# Interface edits to a nanobody against a PepSY-like beta-lactamase inhibitor

The target was a PepSY-like beta-lactamase inhibitor from Sphingobacteriaceae.

Target sequence: MKTYILAAAALLTFTGISTVKAAETKTPLTLTISADSTQKVPVKLEELPAPVTATLKADAYKDWTATTAFLVTAADKSQYYQIDVKKGTEKAFIKINKDGVVVQ

Starting nanobody, numbered sequentially along the chain: QVQLVESGGGLVQPGGSLRLSCAASGFSFSNYNMNWYRQVPGQGLEWVTSISVVGNKAYADSVKGRFTVSRDNPKSTVSLQMNSLKPEDTGVYYCMARGPFNNADFHWGQGTQVTVSS

Backbone model:
């Protein structure tokens, strides 16, 4: 089922006032990182590099399940994965590069 | 109380070697990702190397091939072997422990001075 958020749109003709059609808008604002050169792209969990998967199998993470992953490209062109994890209702995230090393 | 204590710094000639050590206490060391940073005079804090909970390693381009990070979980230590040292490696070297997650706590050591000079 498509969900529409209505936004007002004006359709005006030069010869007069015309009917204004409301445009539906999508869901509320997705927070975008305001550092304008940072890019964040969804990636499939099964496509994560083997070193990343090896780190996530460590005892420190054994009770946590990965939910979503993103490839993040920082302003200096360095890349890391952000991996969201959960344990029941608890949520956490890991920033980890292609070599399986947690970055800051 | 968490402690990270760096040691092994000192004065060395260009081309020389040093081995830094970071002794950890007060937390479950094997669950922490370990890091080395340095404060170089006239520059900000610079990442040097990291070693994951499973021993995966990463290095800054400026130190690749010269520096080797290692960890000893039974002894709760992380070490940095620094070879072929250059004057630009001069700085205060800090150990940093990050918990399993990036929204978890992290801890800094007090630092150890490395000076590479004739």
């Amino acid at each position: 089922m498509k969900t529409y958020i209505l936004a007002a749109a004006a359709l005006l003709t030069f010869t007069g006032i015309s009917t204004v059609k409301a445009a539906e808008t999508k869901t509320p604002l997705t927070l975008t990182i305001s550092a304008d050169s940072t890019q964040k792209v969804p990636v499939k969990l099964e496509e994560l590099p083997a070193p990343v998967t090896a780190t996530l199998k460590a005892d420190a993470y054994k009770d946590w399940t990965a939910t979503t992953a993103f490839l993040v490209t920082a302003a200096d062109k360095s890349q890391y994965y952000q991996i969201d994890v959960k344990k029941g209702t608890e949520k956490a995230f890991i920033k980890i590069n292609k070599d399986g090393v947690v970055v800051q | 109380q968490v402690q990270l204590v760096e040691s092994g710094g000192g004065l060395v000639q260009p081309g020389g070697s040093l081995r830094l050590s970071c002794a950890a206490s007060g937390f479950s060391f094997s669950n922490y990702n370990m890091n080395w940073y340095r404060q170089v005079p006239g520059q900000g804090l610079e990442w040097v190397t990291s070693i994951s909970v499973v021993g995966n390693k990463a290095y800054a381009d400026s130190v690749k091939g010269r520096f080797t990070v290692s960890r000893d979980n039974p002894k709760s230590t992380v070490s940095l072997q620094m070879n072929s040292l250059k004057p630009e490696d001069t700085g205060v070297y800090y150990c940093m422990a990050r918990g399993p997650f990036n929204n978890a706590d992290f801890h800094w050591g007090q630092g150890t001075q490395v000076t590479v000079s004739s």

All structures and binding effects described here were computed and await experimental confirmation.

## 1. F101Y

The F101Y candidate was expected to bind more weakly than its parent, the starting design. In CDR3, Phe101 had nestled among target Tyr61, Trp64, Val85, Ala92 and Ile94. Tyrosine retained only Trp64 and Ala92, and the binder's Asn103 also lost its packing. The added hydroxyl was probably hard to accommodate in this hydrophobic pocket.

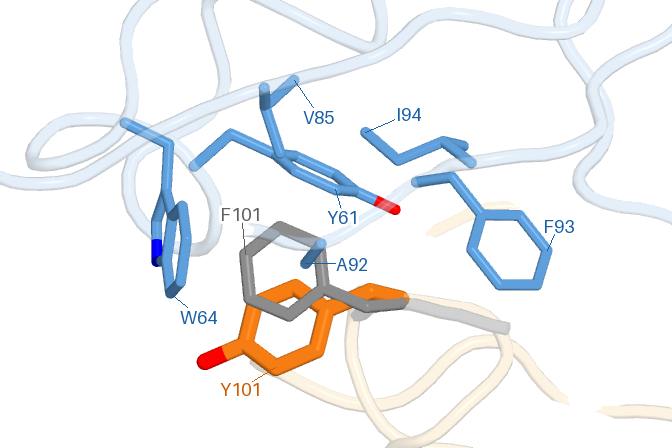
F101Y beside target Tyr61, Trp64, Val85, Ala92 and Ile94, with the old side chain gray, the new one orange and target residues blue. These views use one predicted model apiece and draw its polar contacts as dashes; the text goes by what most predictions agree on, which may be fewer bonds.

## 2. N56G

Following N56G, the target was predicted to be bound less well than by the parent. Asn56 in CDR2 had hydrogen-bonded to target Thr55 and the backbone of target Pro51. Glycine merely grazed target Val101, and the binder shifted, suggesting that the amide had helped to position this loop.

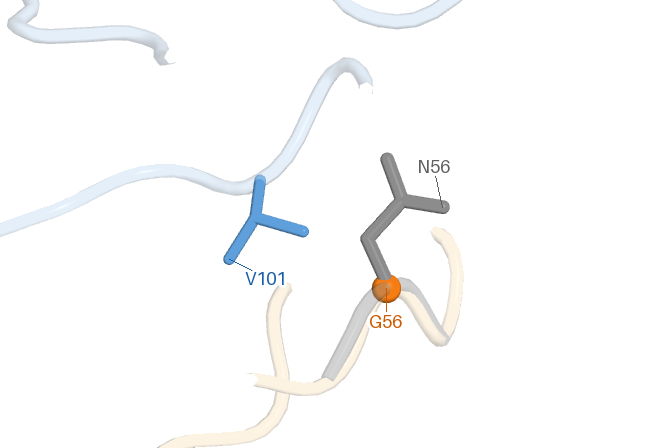
N56G near target Val101, with the old binder overlaid on the new pose.

## 3. N103F

With N103F, modelled binding went down. Asn103 in CDR3 had rested against target Ala92 and Phe93, whereas phenylalanine reached only Ala92. The binder moved, gaining a hydrogen bond from its Asn102 to the target's Phe93 backbone but losing contacts with target Gln104 and Ala60. The bulky ring may have displaced the loop.

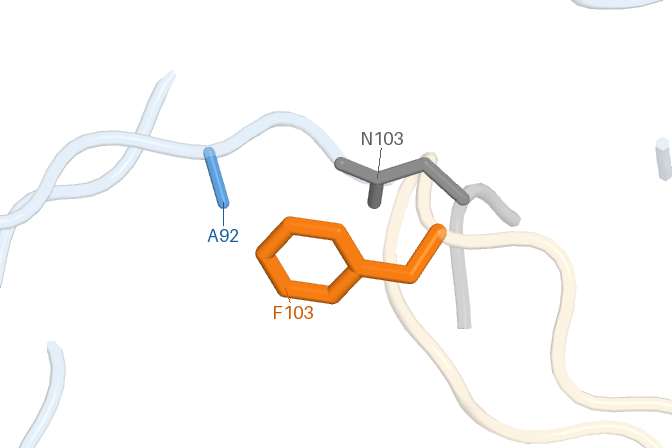
N103F near target Ala92, with the old binder overlaid on the new pose.

## 4. S52T

Compared with the parent, S52T was computed to be strongly unfavorable for binding. Ser52 in CDR2 had lain at the edge of contact with target Thr55, Gly100 and Val101, and the threonine candidate could not be placed reliably. Such light contacts did not explain the loss, although the extra methyl group may have lacked room.

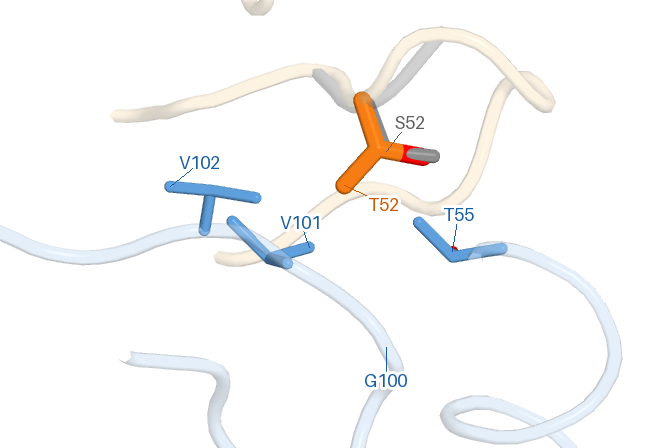
S52T superimposed on the parent's pose, near target Thr55, Gly100, Val101 and Val102.

## 5. N103G

N103G on the binder raised predicted binding above that of the parent. Glycine gave up the packing of Asn103 against target Ala92 and Phe93 and made no lasting contact itself. In CDR2, however, Ser50 and Ser52 now met target Val101, and Ser52 hydrogen-bonded to target Thr55. Since phenylalanine had fared worse here, a smaller, more flexible residue plausibly let the binder settle better. This candidate became the parent.

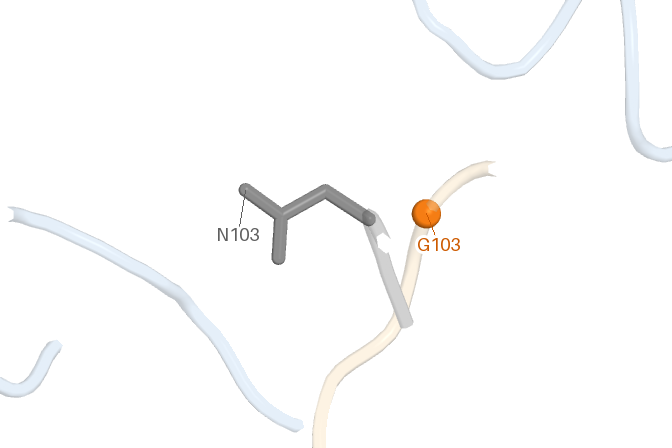
N103G, with the old binder overlaid on the new pose and no target residue close enough to draw.

## 6. S52N

Predicted binding strength for S52N was lower than for the parent. Asparagine kept serine's hydrogen bond to target Thr55 and exchanged packing on target Val101 for a bond to the target's Gly100 backbone. Binder Asn56 gained a bond to the backbone of target Asp99, but the complex rearranged, breaking the bond from binder Asn33 to target Tyr61 and weakening packing elsewhere. As with threonine, anything larger than serine seemed to fit poorly.

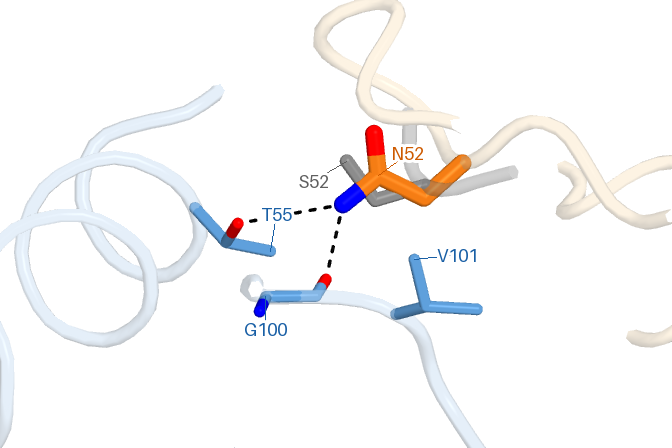
S52N beside target Thr55, Gly100 and Val101.

## 7. N56I

The N56I candidate was expected to bind far more weakly than the parent. Asn56 had touched target Gly100 while hydrogen-bonding to target Thr55 and the Pro51 backbone. With isoleucine, no dependable binding arrangement emerged. Like glycine, it offered no side-chain hydrogen bonds, and its branched bulk may have compounded the loss.

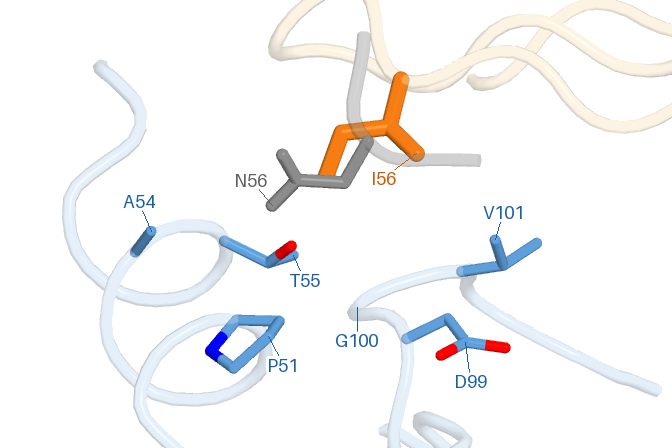
N56I among target Pro51, Ala54, Thr55, Asp99, Gly100 and Val101.

## 8. F101D

Following F101D, the target was predicted to be bound much less well than by the parent. The phenyl ring that had filled the target's pocket between Tyr61, Trp64, Val85, Ala92 and Ile94 was gone, and the binder's position became uncertain. Aspartate would presumably leave the pocket underfilled while burying a charge among nonpolar groups.

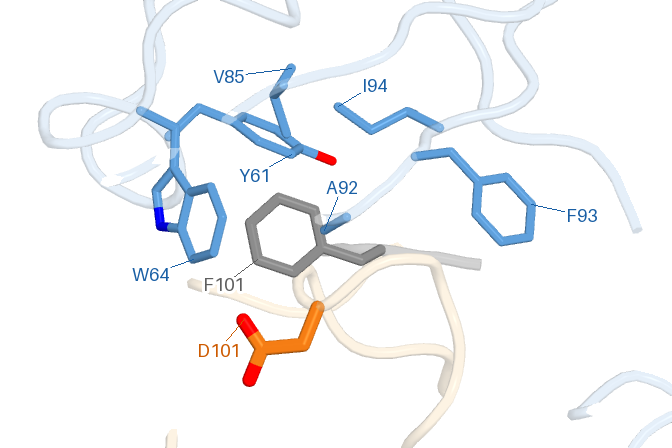
F101D superimposed on the parent's pose, among target Tyr61, Trp64, Val85, Ala92 and Ile94.

## 9. V53Y

With V53Y, modelled binding fell sharply. Val53 in CDR2 had made a modest nonpolar contact with target Ala58, and the tyrosine candidate yielded no trustworthy complex. A large aromatic ring may have been too much for the space beside this target loop.

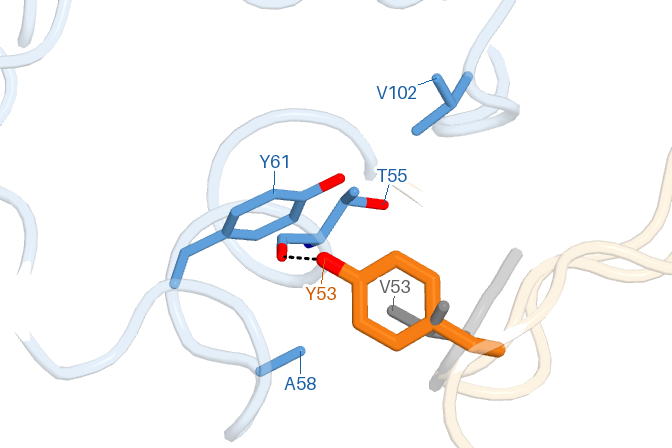
V53Y near target Thr55, Ala58, Tyr61 and Val102.

## 10. N102E

Against the parent, N102E was computed to be unfavorable for binding. Asn102 in CDR3 had lain along the target strand from Phe93 to Lys95, hydrogen-bonding to the backbones of target Lys95 and Val103. Glutamate preserved the main-chain bond with Phe93 but lost those two bonds and the Ile94 contact. The binder also shifted, loosening its packing on target Val101 and Gln104. Unlike an amide, a carboxylate cannot donate hydrogen bonds, which probably outweighed any attraction to Lys95.

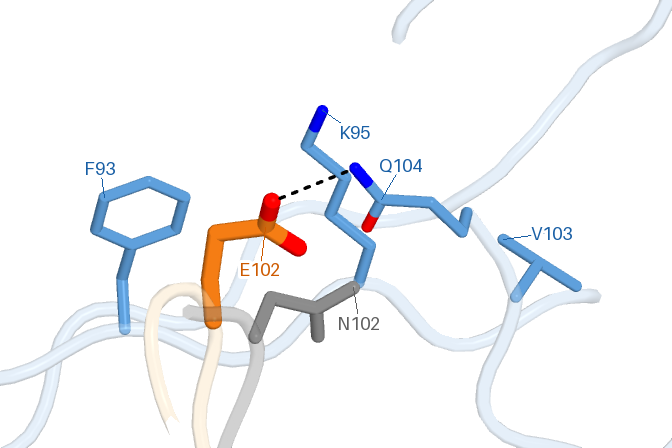
N102E near target Phe93, Lys95, Val103 and Gln104, with the old binder overlaid on the new pose.

## 11. S50K

S50K on the binder brought predicted binding far below that of the parent. Ser50 in CDR2 had sat against target Val101, and with lysine the complex could not be modelled with confidence. A long, charged side chain was probably ill suited to this close, nonpolar contact.

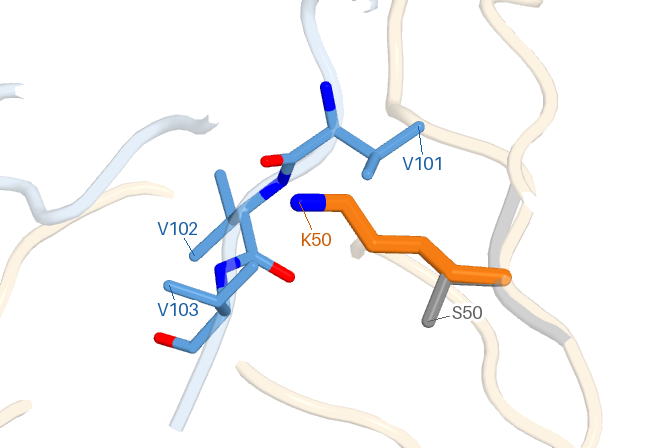
S50K superimposed on the parent's pose, near target Val101, Val102 and Val103.

## 12. R98K

Binding strength for R98K was predicted to be lower than for the parent. Arg98 in CDR3 had both touched and hydrogen-bonded to target Gln104. Lysine kept only the packing, and as the binder moved, its Ser52 and Met96 lost their packing on target Val101 and Gln104, respectively. Positive charge alone appeared insufficient without the hydrogen bond.

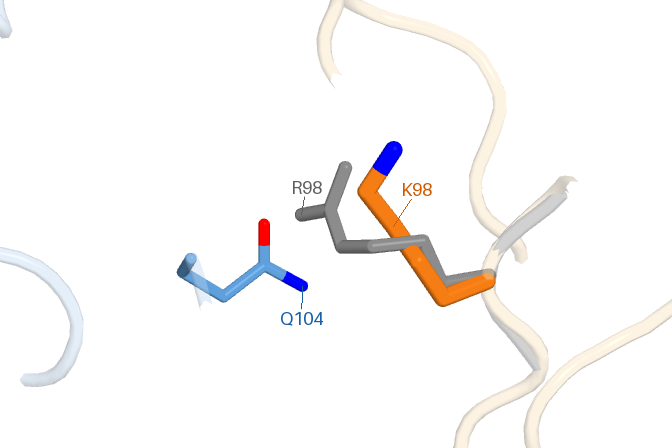
R98K beside target Gln104, with the old binder overlaid on the new pose.

## 13. N56H

The N56H candidate was expected to bind much more weakly than the parent. Asn56 had bridged target Pro51 and Thr55 while resting on target Gly100, but histidine left the binder without a well-defined placement. Because imidazole can also hydrogen-bond, this result and those for glycine and isoleucine suggested that the amide's size and shape mattered along with its polarity.

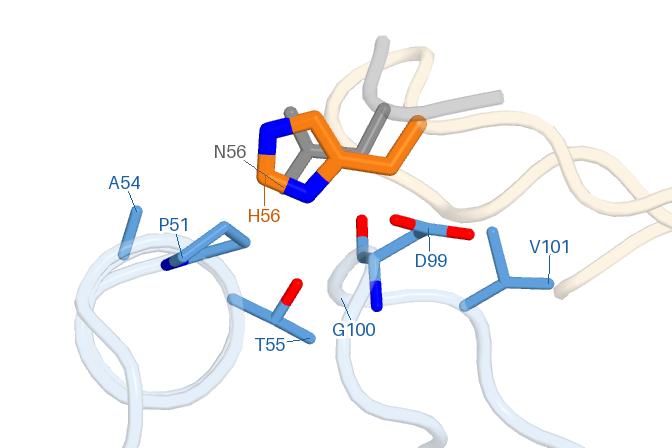
N56H among target Pro51, Ala54, Thr55, Asp99, Gly100 and Val101.

## 14. F101W

Following F101W, the target was predicted to be bound far less well than by the parent. Phenylalanine's close fit among target Tyr61, Trp64, Val85, Ala92 and Ile94 gave way to an uncertain complex. The indole was probably too large. Taken with tyrosine and aspartate, it pointed to a pocket selective for both size and nonpolar character.

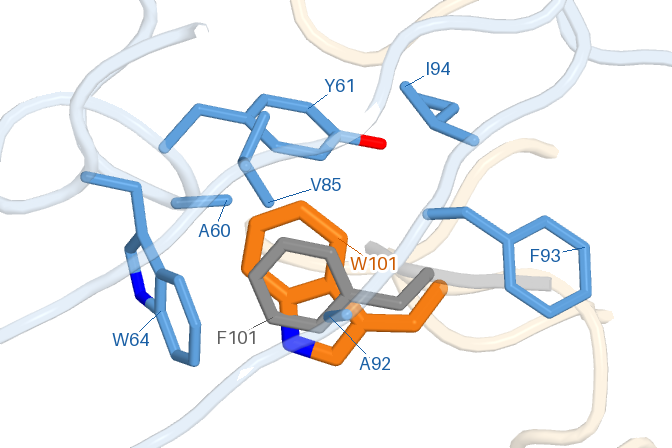
F101W among target Ala60, Tyr61, Trp64, Val85, Ala92, Phe93 and Ile94.

## 15. R98Q

With R98Q, modelled binding went up. Glutamine lost arginine's packing on target Gln104 but kept a hydrogen bond to it, which lysine had not done. That bond therefore seemed more important than charge, although the contacts did not explain why glutamine surpassed arginine. This candidate, which also carried N103G, became the parent.

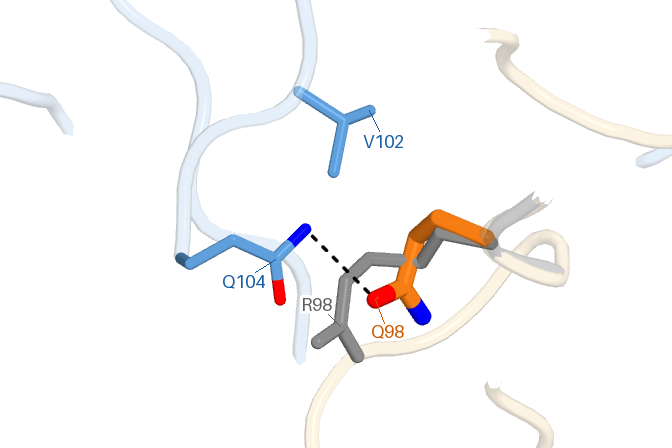
R98Q near target Val102 and Gln104, with the old binder overlaid on the new pose.

## 16. P100Q

Relative to the parent, P100Q was computed to be highly unfavorable for binding. Pro100 in CDR3 had leaned on target Ala60 and Tyr61, with its backbone hydrogen-bonded to Tyr61. Glutamine kept both Tyr61 interactions and replaced the Ala60 packing with a bond to that residue's backbone. Yet the binder shifted, and its Val53 and Val54 lost contact with target Ala58 and Thr55, respectively. Proline's rigidity may have held the loop in shape next to binder Phe101.

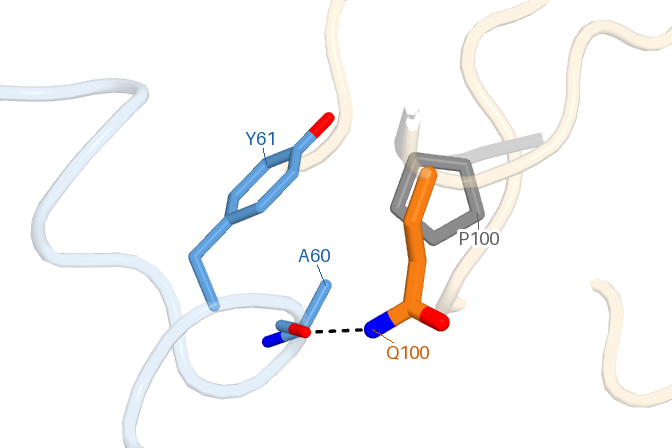
P100Q beside target Ala60 and Tyr61.

## 17. V54L

V54L on the binder lifted predicted binding above that of the parent. Val54 in CDR2 had contacted target Thr55 and Ala58, and leucine extended this to Ala54 on the target helix. Binder Val53 lost its contact with target Ala58, while binder Asn56 traded its bonds to target Pro51 and Thr55 for one to the target's Asp99 backbone. Broader nonpolar coverage of the helix probably outweighed these losses, and the edit was retained.

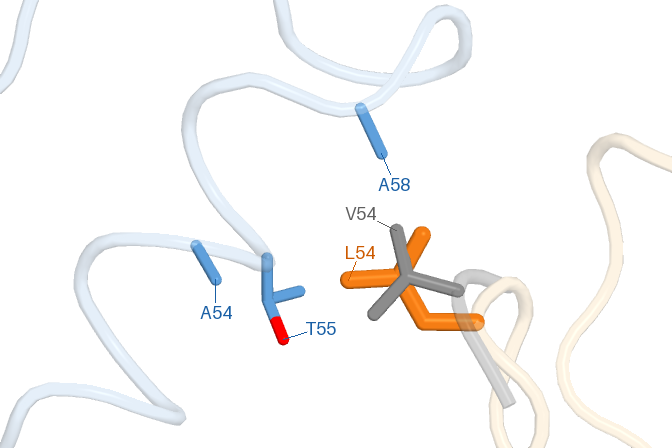
V54L against target Ala54, Thr55 and Ala58.

## The resulting design and the target's preferences

The best design combined V54L+R98Q+N103G. It was predicted to bind far better than the starting nanobody, with a confidently modelled interface.

Final sequence: QVQLVESGGGLVQPGGSLRLSCAASGFSFSNYNMNWYRQVPGQGLEWVTSISVLGNKAYADSVKGRFTVSRDNPKSTVSLQMNSLKPEDTGVYYCMAQGPFNGADFHWGQGTQVTVSS

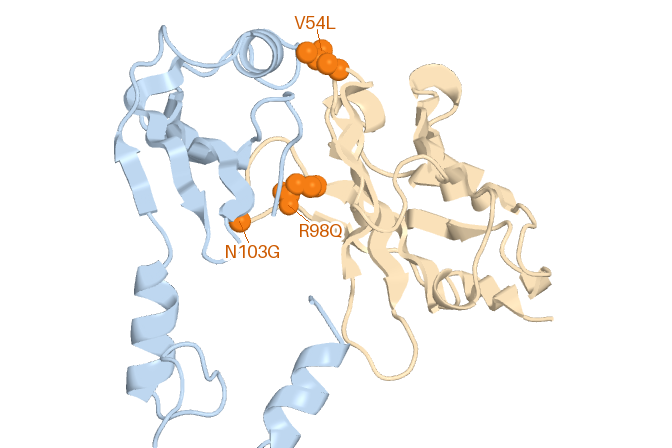
The final complex, with the target pale blue, the binder pale orange and side chains that differ from the start as orange spheres.

The predictions favored a CDR3 built around Phe101 in the target's hydrophobic pocket, flanked by a rigid Pro100 against target Ala60 and Tyr61 and by Asn102 bonding to the target backbone. They also preferred glycine at binder position 103 and a neutral amide at 98 that could hydrogen-bond to target Gln104. Binder Asn31, Asn33, Ala58 and Met96 contributed contacts too, but were never varied.

In CDR2, the predictions favored leucine at 54 against the target helix, compact residues at 50, 52 and 53, and asparagine at 56, even though its bonding partners could change. They disfavored larger side chains at those three compact positions, a bulky ring at 103, lysine at 98, a carboxylate at 102, loss of the proline at 100, and added bulk, polarity or charge at 101.